Designing a minibinder for an ASCH domain protein

The target is an ASCH domain-containing protein from Bacillota. Its site combines the start of the chain, neighbouring strands and loops, and part of a helix.

Target sequence: MFALNFQSSHHEELLQSRIKNCTVRLGDLREVYAENSLVWITFGKKLSPRKKMYQAIIDKIHIKKFSQLTAEDLVHQNPTITTTEELIKFFETLYAKSISPNDIVSVIYFSEVLGE

Starting binder, 75 residues: VPLSPEEEEEIFREVIRYLERGQYRAALELMDSSDLSAAVLRAIERRARELMAASEGNPDSRRRLELFLYIYFNN

Predicted starting complex, target first:
Amino acid sequence: MFALNFQSSHHEELLQSRIKNCTVRLGDLREVYAENSLVWITFGKKLSPRKKMYQAIIDKIHIKKFSQLTAEDLVHQNPTITTTEELIKFFETLYAKSISPNDIVSVIYFSEVLGE
Amino acid sequence: VPLSPEEEEEIFREVIRYLERGQYRAALELMDSSDLSAAVLRAIERRARELMAASEGNPDSRRRLELFLYIYFNN
């Protein structure tokens, strides 16, 4: 079972409250993540042990350009980032490289699965 | 429950074996399902970068190792 890992303390809080049910990742990640598959939702900073927060199912994966992201995608990914331009700047800082609106992202929607 | 040092060493060896065989998804899945310490995570990253440097003449192996490093360590 693969994991969707999150490093930001803001993301950990949003995930704990179950507000965040979408993540946007650079590139086409369908080689690893598949619709209707189970994943761990984890939190851990780079090179740190990961904390398993809960198990989820991947509801949908959309491969989009940054320019094709919708307000719905942004709200469910991180409601504090309200525009695509803000998200691009965030990714440029995170990856220390230039990001084009035509670059490809994986938009991954997920739902918590309760064990039992 | 944390892994023992012996259990972590076995997982480390298995991850590296998968990476050497070009089975990056198997390596990633084993890591994602294991409670790995910071020390073992650093060792895996270091070894993967060594393997990537050693695969200069094999762009497919380099691409797979780059994807592995990105997904686990830089997502």

The structures and changes in binding described here are all computed, not measured. Each variant mutates the working design, the best binder so far.

1. Q: Binder D32 rests against target F2 and A3, hydrogen-bonds to A3's backbone and forms a salt bridge with R50. Is D32->F bad news for binding? A: Neither good nor bad, by prediction, so aspartate stays. Phenylalanine keeps the packing but loses both polar bonds. A new contact between binder L67 and target V32 may compensate.

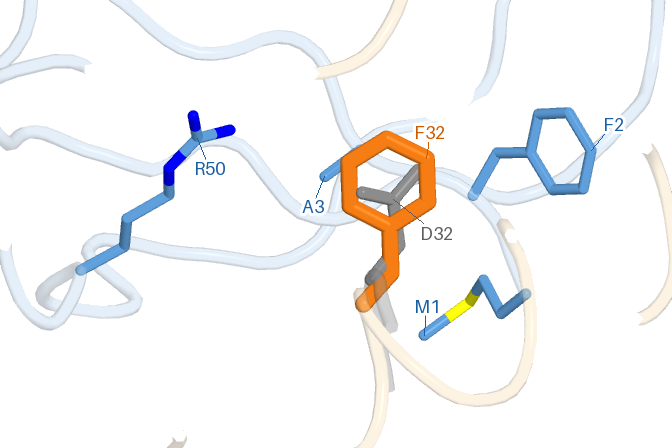
D32->F beside target M1, F2, A3 and R50, with the old side chain gray, the new one orange and target residues blue. The close-ups each come from a single predicted structure, whose polar contacts are dashed; a bond that most other predictions lack is treated as absent in the text.

2. Q: Binder E45, in helix 3, lies against target L47. After E45->Y, does binding go down? A: No, predicted binding rises sharply, and Y45 enters the working design. Tyrosine contacts target K46 and L47 and hydrogen-bonds to K46. Its ring probably covers their hydrocarbon surfaces better than a carboxylate can.

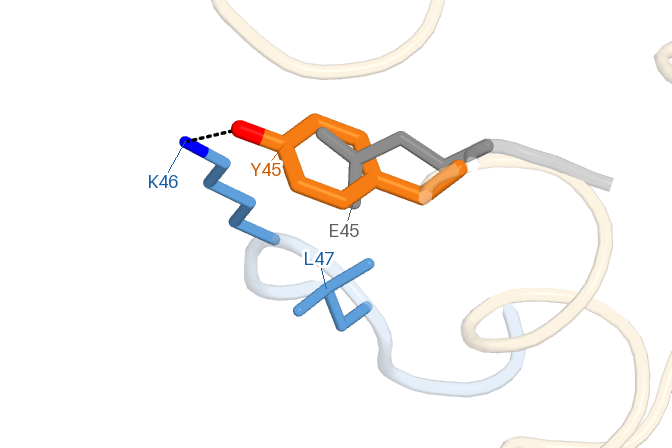
E45->Y beside target K46 and L47.

3. Q: Binder L41, also in helix 3, touches target L47 and S48. Is L41->M worse at binding than the working design? A: No, it is predicted to be about equivalent, and is not kept. Methionine touches the same residues, apparently doing the same hydrophobic job.

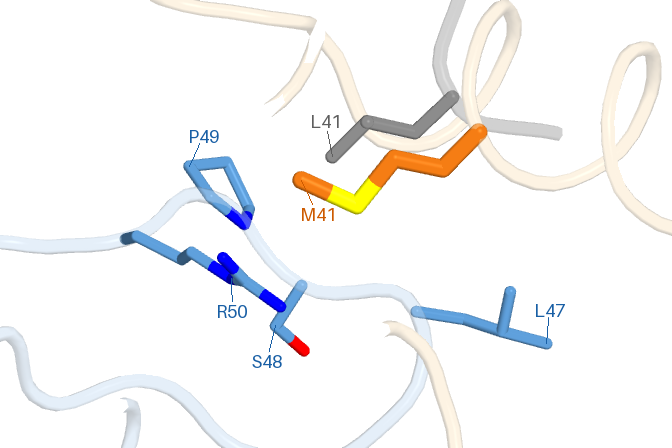
L41->M beside target L47, S48, P49 and R50.

4. Q: Binder R25, in helix 2, hydrogen-bonds to the backbone of target E31. How does R25->K change affinity? A: Predicted affinity hardly moves, so arginine stays. Lysine keeps the bond and also touches target F2, suggesting that either long, positive side chain serves.

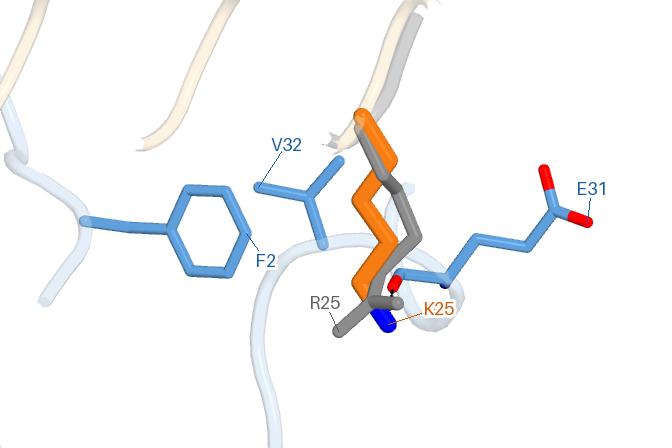
R25->K beside target F2, E31 and V32.

5. Q: Binder Y72, in helix 4, lies against target R50 and hydrogen-bonds to it through its own backbone. Is Y72->R bad news? A: Yes, modelled binding weakens, so tyrosine stays. Arginine keeps both contacts but brings a positive charge close to R50, which probably repels it.

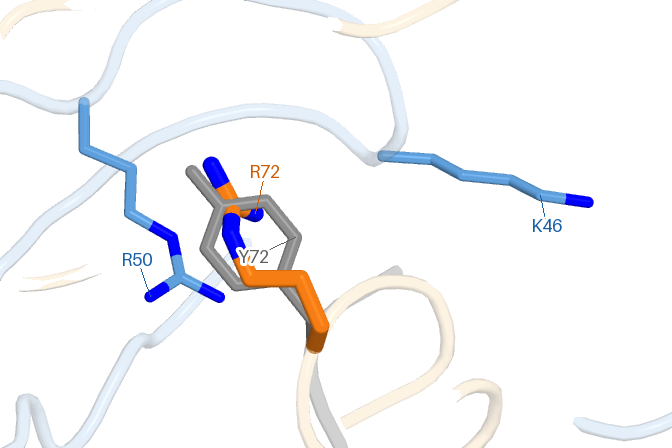
Y72->R beside target K46 and R50.

6. Q: Binder S33, in helix 2, only grazes target M1 and K52. Does binding fall after S33->D? A: No, it is predicted to rise, and D33 is carried forward. Aspartate hydrogen-bonds to the backbone of target M1, and its negative charge may suit the nearby lysine.

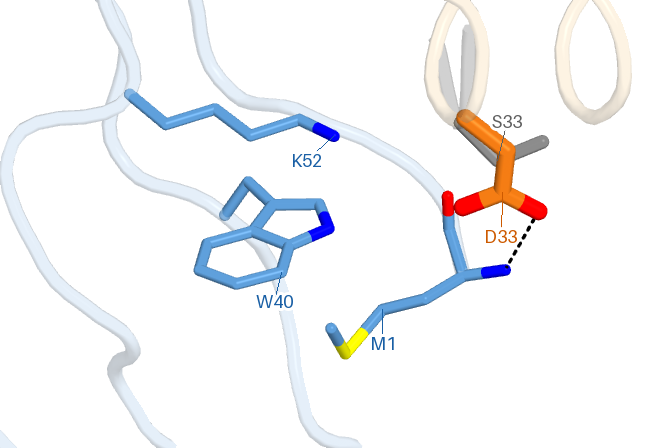
S33->D beside target M1, W40 and K52.

7. Q: With D33 beside it, binder D32 still engages target F2, A3 and R50. Is D32->F worse than this working design? A: Yes, it is predicted to bind worse, and is dropped. The ring keeps the packing, but the A3 hydrogen bond and R50 salt bridge disappear, a loss this background seems less able to absorb.

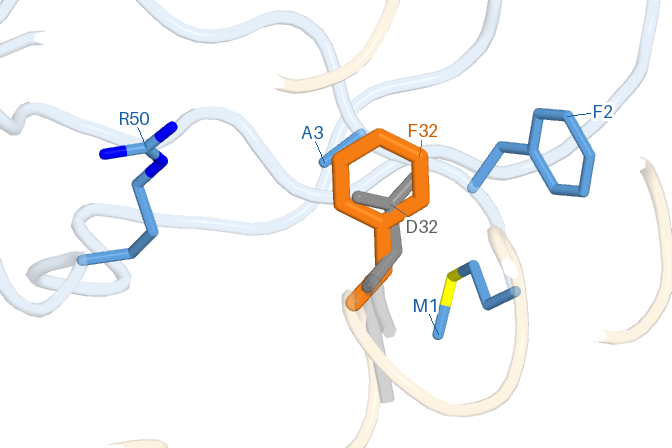
D32->F beside target M1, F2, A3 and R50.

8. Q: Binder loop residue L36 brushes target P49, while binder F73 touches target L47 and bonds through its backbone to Q7. How do L36->M and F73->M change affinity? A: They greatly lower predicted affinity, and neither is kept. M36 remains peripheral, M73 adds contact with target K46, and binder Y24 loses its bond to target E31. Losing the ring may matter, but the two mutations cannot be separated.

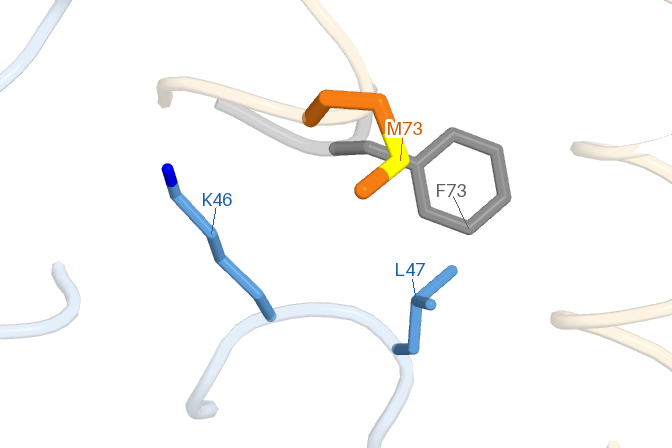
F73->M beside target K46 and L47.

9. Q: Binder L41 touches target S48, and the binder's last residue, N75, hydrogen-bonds to target N5, Q7 and R25. Are L41->W and N75->Q bad news? A: Yes, very bad for predicted binding, and both are dropped. The binder can no longer be placed reliably on the target, so no contacts explain the loss or single out either mutation.

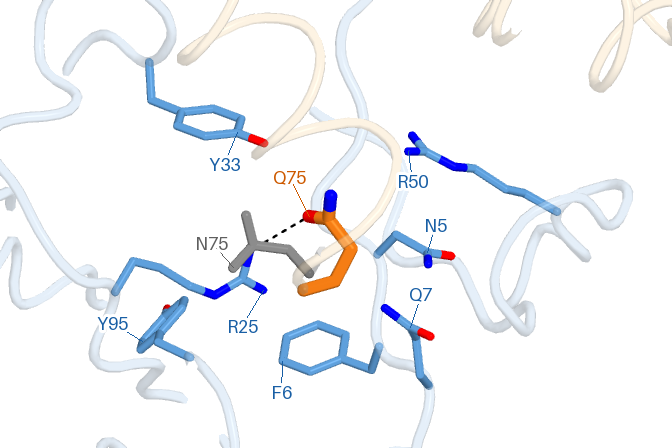
N75->Q with nearby target residues, including N5, Q7, R25 and Y95.

10. Q: Binder Y70 touches target L26, L29 and Y95, hydrogen-bonding to Y95 and L26's backbone, while binder N74 hydrogen-bonds to target K46. After Y70->R and N74->D, does binding go down? A: No, computed binding goes up, and both join the working design. R70 keeps the backbone bond and still touches L26 and Y95. D74 forms a salt bridge with target K46, touches Y95 and bonds through its backbone to Q7. The charge pair plausibly helps, though neither mutation is tested alone.

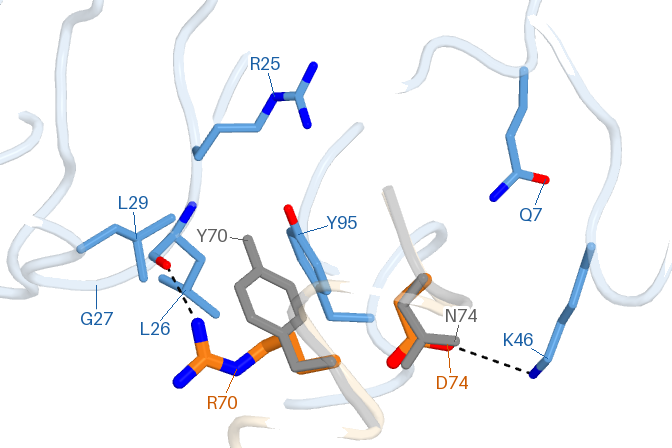
Y70->R and N74->D among target residues including Q7, L26, L29, K46 and Y95.

11. Q: Binder D32 engages target F2, A3 and R50, and binder L41 touches target L47 and S48. Is the variant with D32->F and L41->K worse? A: Yes, its predicted binding is far worse, and it is dropped. F32 retains only packing. K41 bonds to the backbone of target S48 but sits near R50, and binder D33 and D35 lose their bonds to target K52. Removing an acid while adding a base probably suits this positive patch poorly.

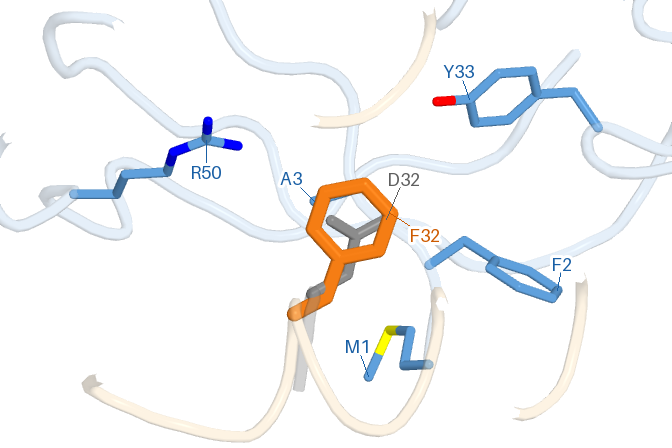
D32->F beside target M1, F2, A3, Y33 and R50.

12. Q: Binder A38 touches target P49, while binder N75 touches target R25 and hydrogen-bonds to N5, Q7 and Y95. How do A38->K and N75->L change affinity? A: They are expected to lower it, and neither is kept. K38 still touches P49, but L75 trades its old partners for target K46. The lost hydrogen bonds are a likely cause, although K38 may contribute.

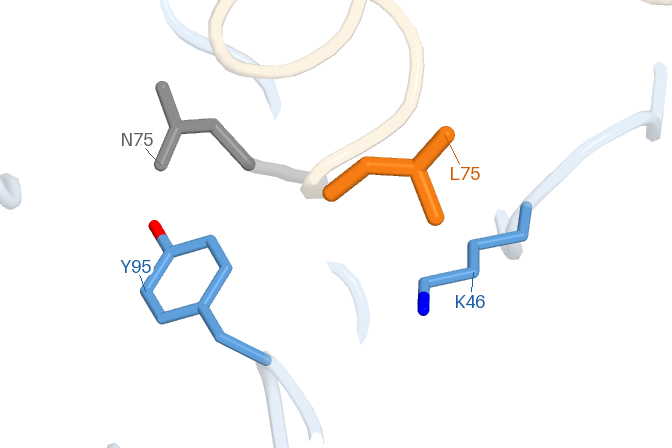
N75->L near target K46 and Y95, with the old binder laid onto the new pose.

13. Q: Binder D32 still meets target F2, A3 and R50. With binder R70 and D74 in place, is D32->F alone bad news? A: Yes, predicted binding weakens, so aspartate stays. Phenylalanine again offers only packing, and binder D33 loses its bonds to target W40 and K52. D32 seems to support a wider polar network.

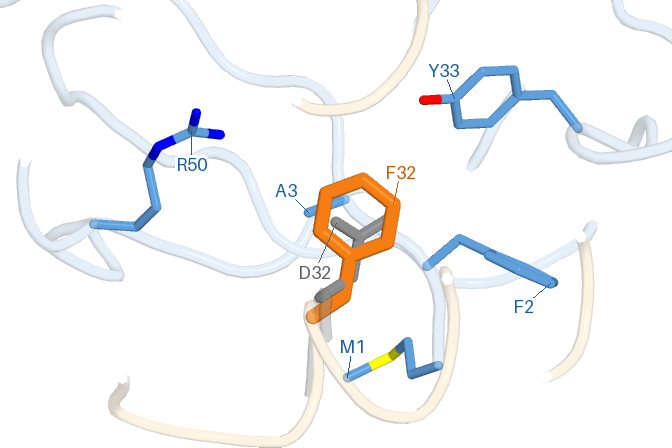
D32->F beside target M1, F2, A3, Y33 and R50.

14. Q: Binder L41 rests on target L47 and S48. Does binding drop with L41->K alone? A: No, it stays about level in the prediction, and leucine is retained. Lysine hydrogen-bonds to the backbones of target K45, K46 and S48, perhaps offsetting repulsion from R50. Paired with D32->F in variant 11, it appears more costly.

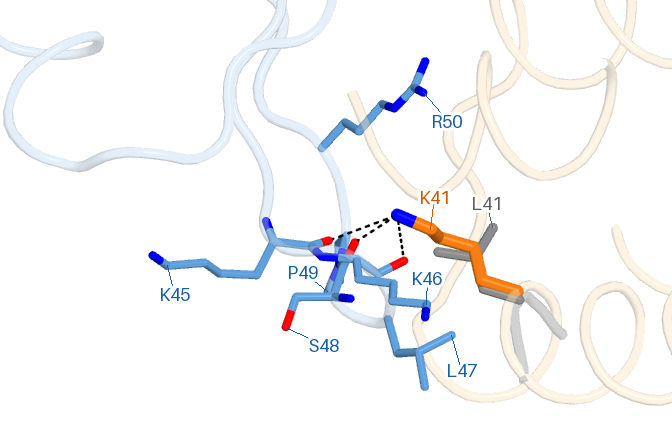
L41->K beside target residues K45 through R50.

15. Q: Binder D60, in helix 4, makes no lasting contact with the target. Is D60->E worse than the working design? A: No, modelled binding is about equivalent, and D60 stays. Glutamate finds no steady partner either, which probably explains the indifference.

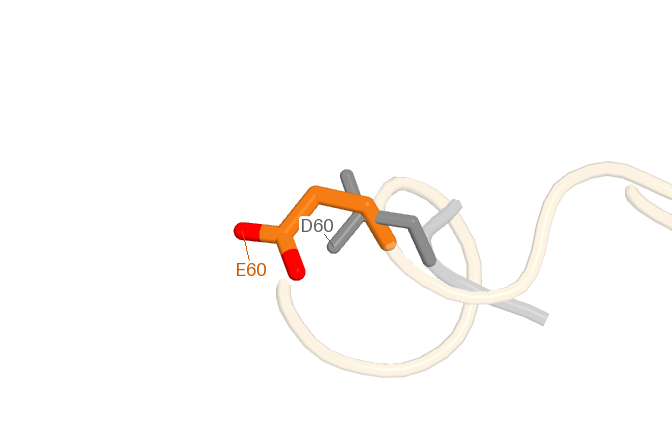
D60->E, with no target residue close enough to draw.

16. Q: Binder F73 lies against target L47, with its backbone bonded to Q7. How does F73->W change affinity? A: Predicted affinity falls steeply, so phenylalanine stays. Tryptophan keeps those contacts and reaches target K46, but binder D74 and N75 lose backbone bonds to target Q7 and N5, respectively. The larger ring may displace the binder's tail.

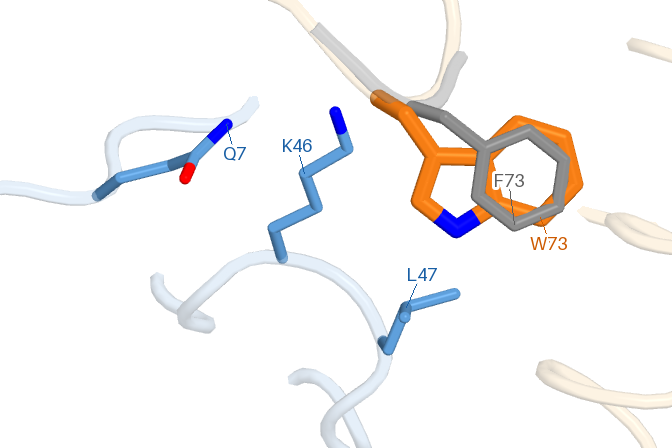
F73->W beside target Q7, K46 and L47.

17. Q: Binder A38 touches target P49, and binder L41 touches target L47 and S48. After A38->S and L41->K, does binding go down? A: No, it is predicted to stay roughly level, and neither is adopted. S38 bonds to the target backbone at L47, and K41 at K45, K46 and S48. Lysine's closeness to target R50 may cancel these gains.

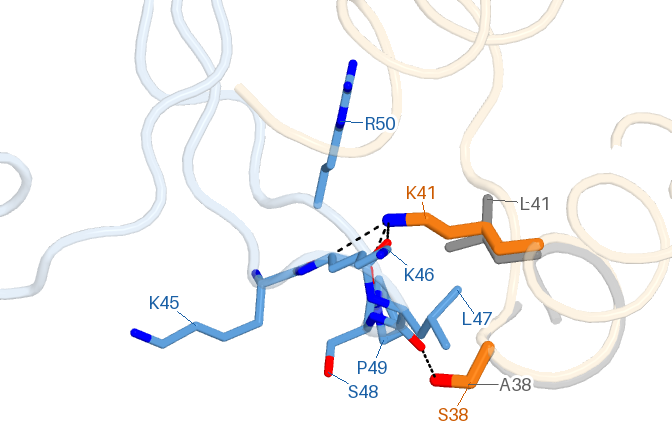
A38->S and L41->K beside target residues K45 through R50.

18. Q: Binder R70 touches target L26 and Y95 and bonds to L26's backbone, while binder Y72 engages target R50. Is the variant with R70->F and Y72->F worse? A: Yes, computed binding is weaker, and both are dropped. F72 preserves its contacts, whereas F70 keeps the packing without the hydrogen bond. That points tentatively to position 70, though binder D74 and N75 also lose backbone bonds.

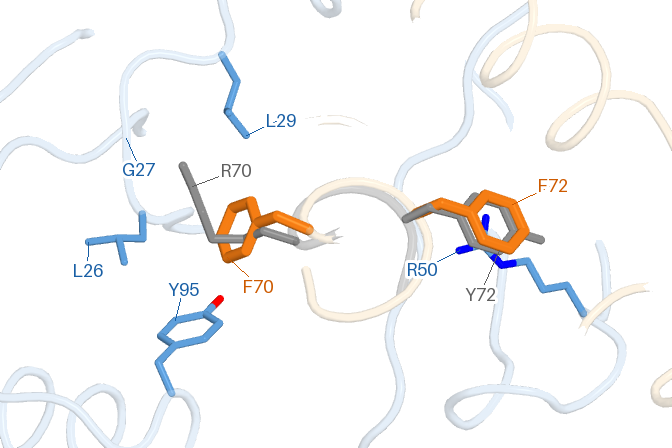
R70->F and Y72->F beside target L26, G27, L29, R50 and Y95.

19. Q: Binder L28, in helix 2, sits against target F2. How does L28->W change affinity? A: It lowers predicted affinity greatly, so leucine stays. Tryptophan touches target F2 and V32, but binder Y24 loses its bond to target E31, and binder D33 its bonds to target W40 and K52. The extra bulk probably shifts the helix.

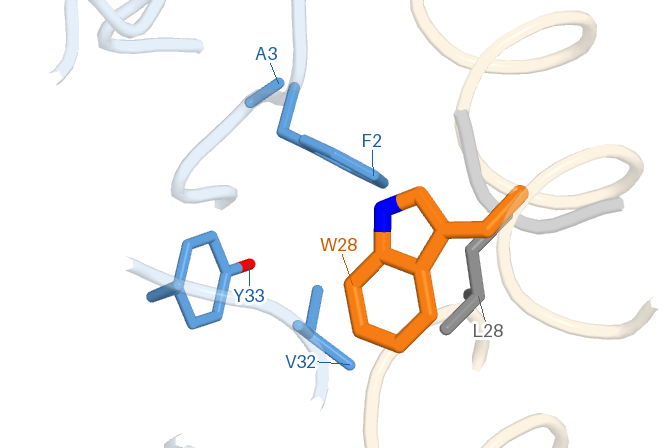
L28->W beside target F2, A3, V32 and Y33.

The best design overall is variant 10, which carries S33->D, E45->Y, Y70->R and N74->D. It is predicted to bind far better than the start, through a confidently modelled interface.

Final sequence: VPLSPEEEEEIFREVIRYLERGQYRAALELMDDSDLSAAVLRAIYRRARELMAASEGNPDSRRRLELFLRIYFDN

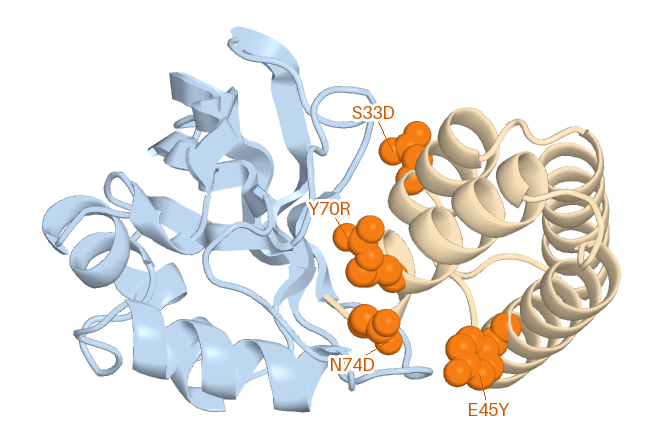
The final complex, with the target pale blue, the binder pale orange and side chains that differ from the start as orange spheres.

What does this target want from a binder? The predictions favor acids facing its positive residues: binder D32 at target R50, D33 and D35 near target K52, and D74 at target K46. For packing, they favor tyrosine at binder position 45 over target K46 and L47, leucine at 28 against target F2, and phenylalanine at 73 against target L47. Paired mutations suggest, less firmly, a hydrogen-bond donor at 70 for the backbone of target L26, and asparagine at 75 to hold the tail near target N5 and Q7.

Binder positions 25, 41 and 60 tolerate the single mutations tried, without predicted gain. The predictions argue against arginine at 72 beside target R50, against trading the acid at 32 for a ring, and against tryptophan at 28 or 73, where added packing comes with lost hydrogen bonds nearby.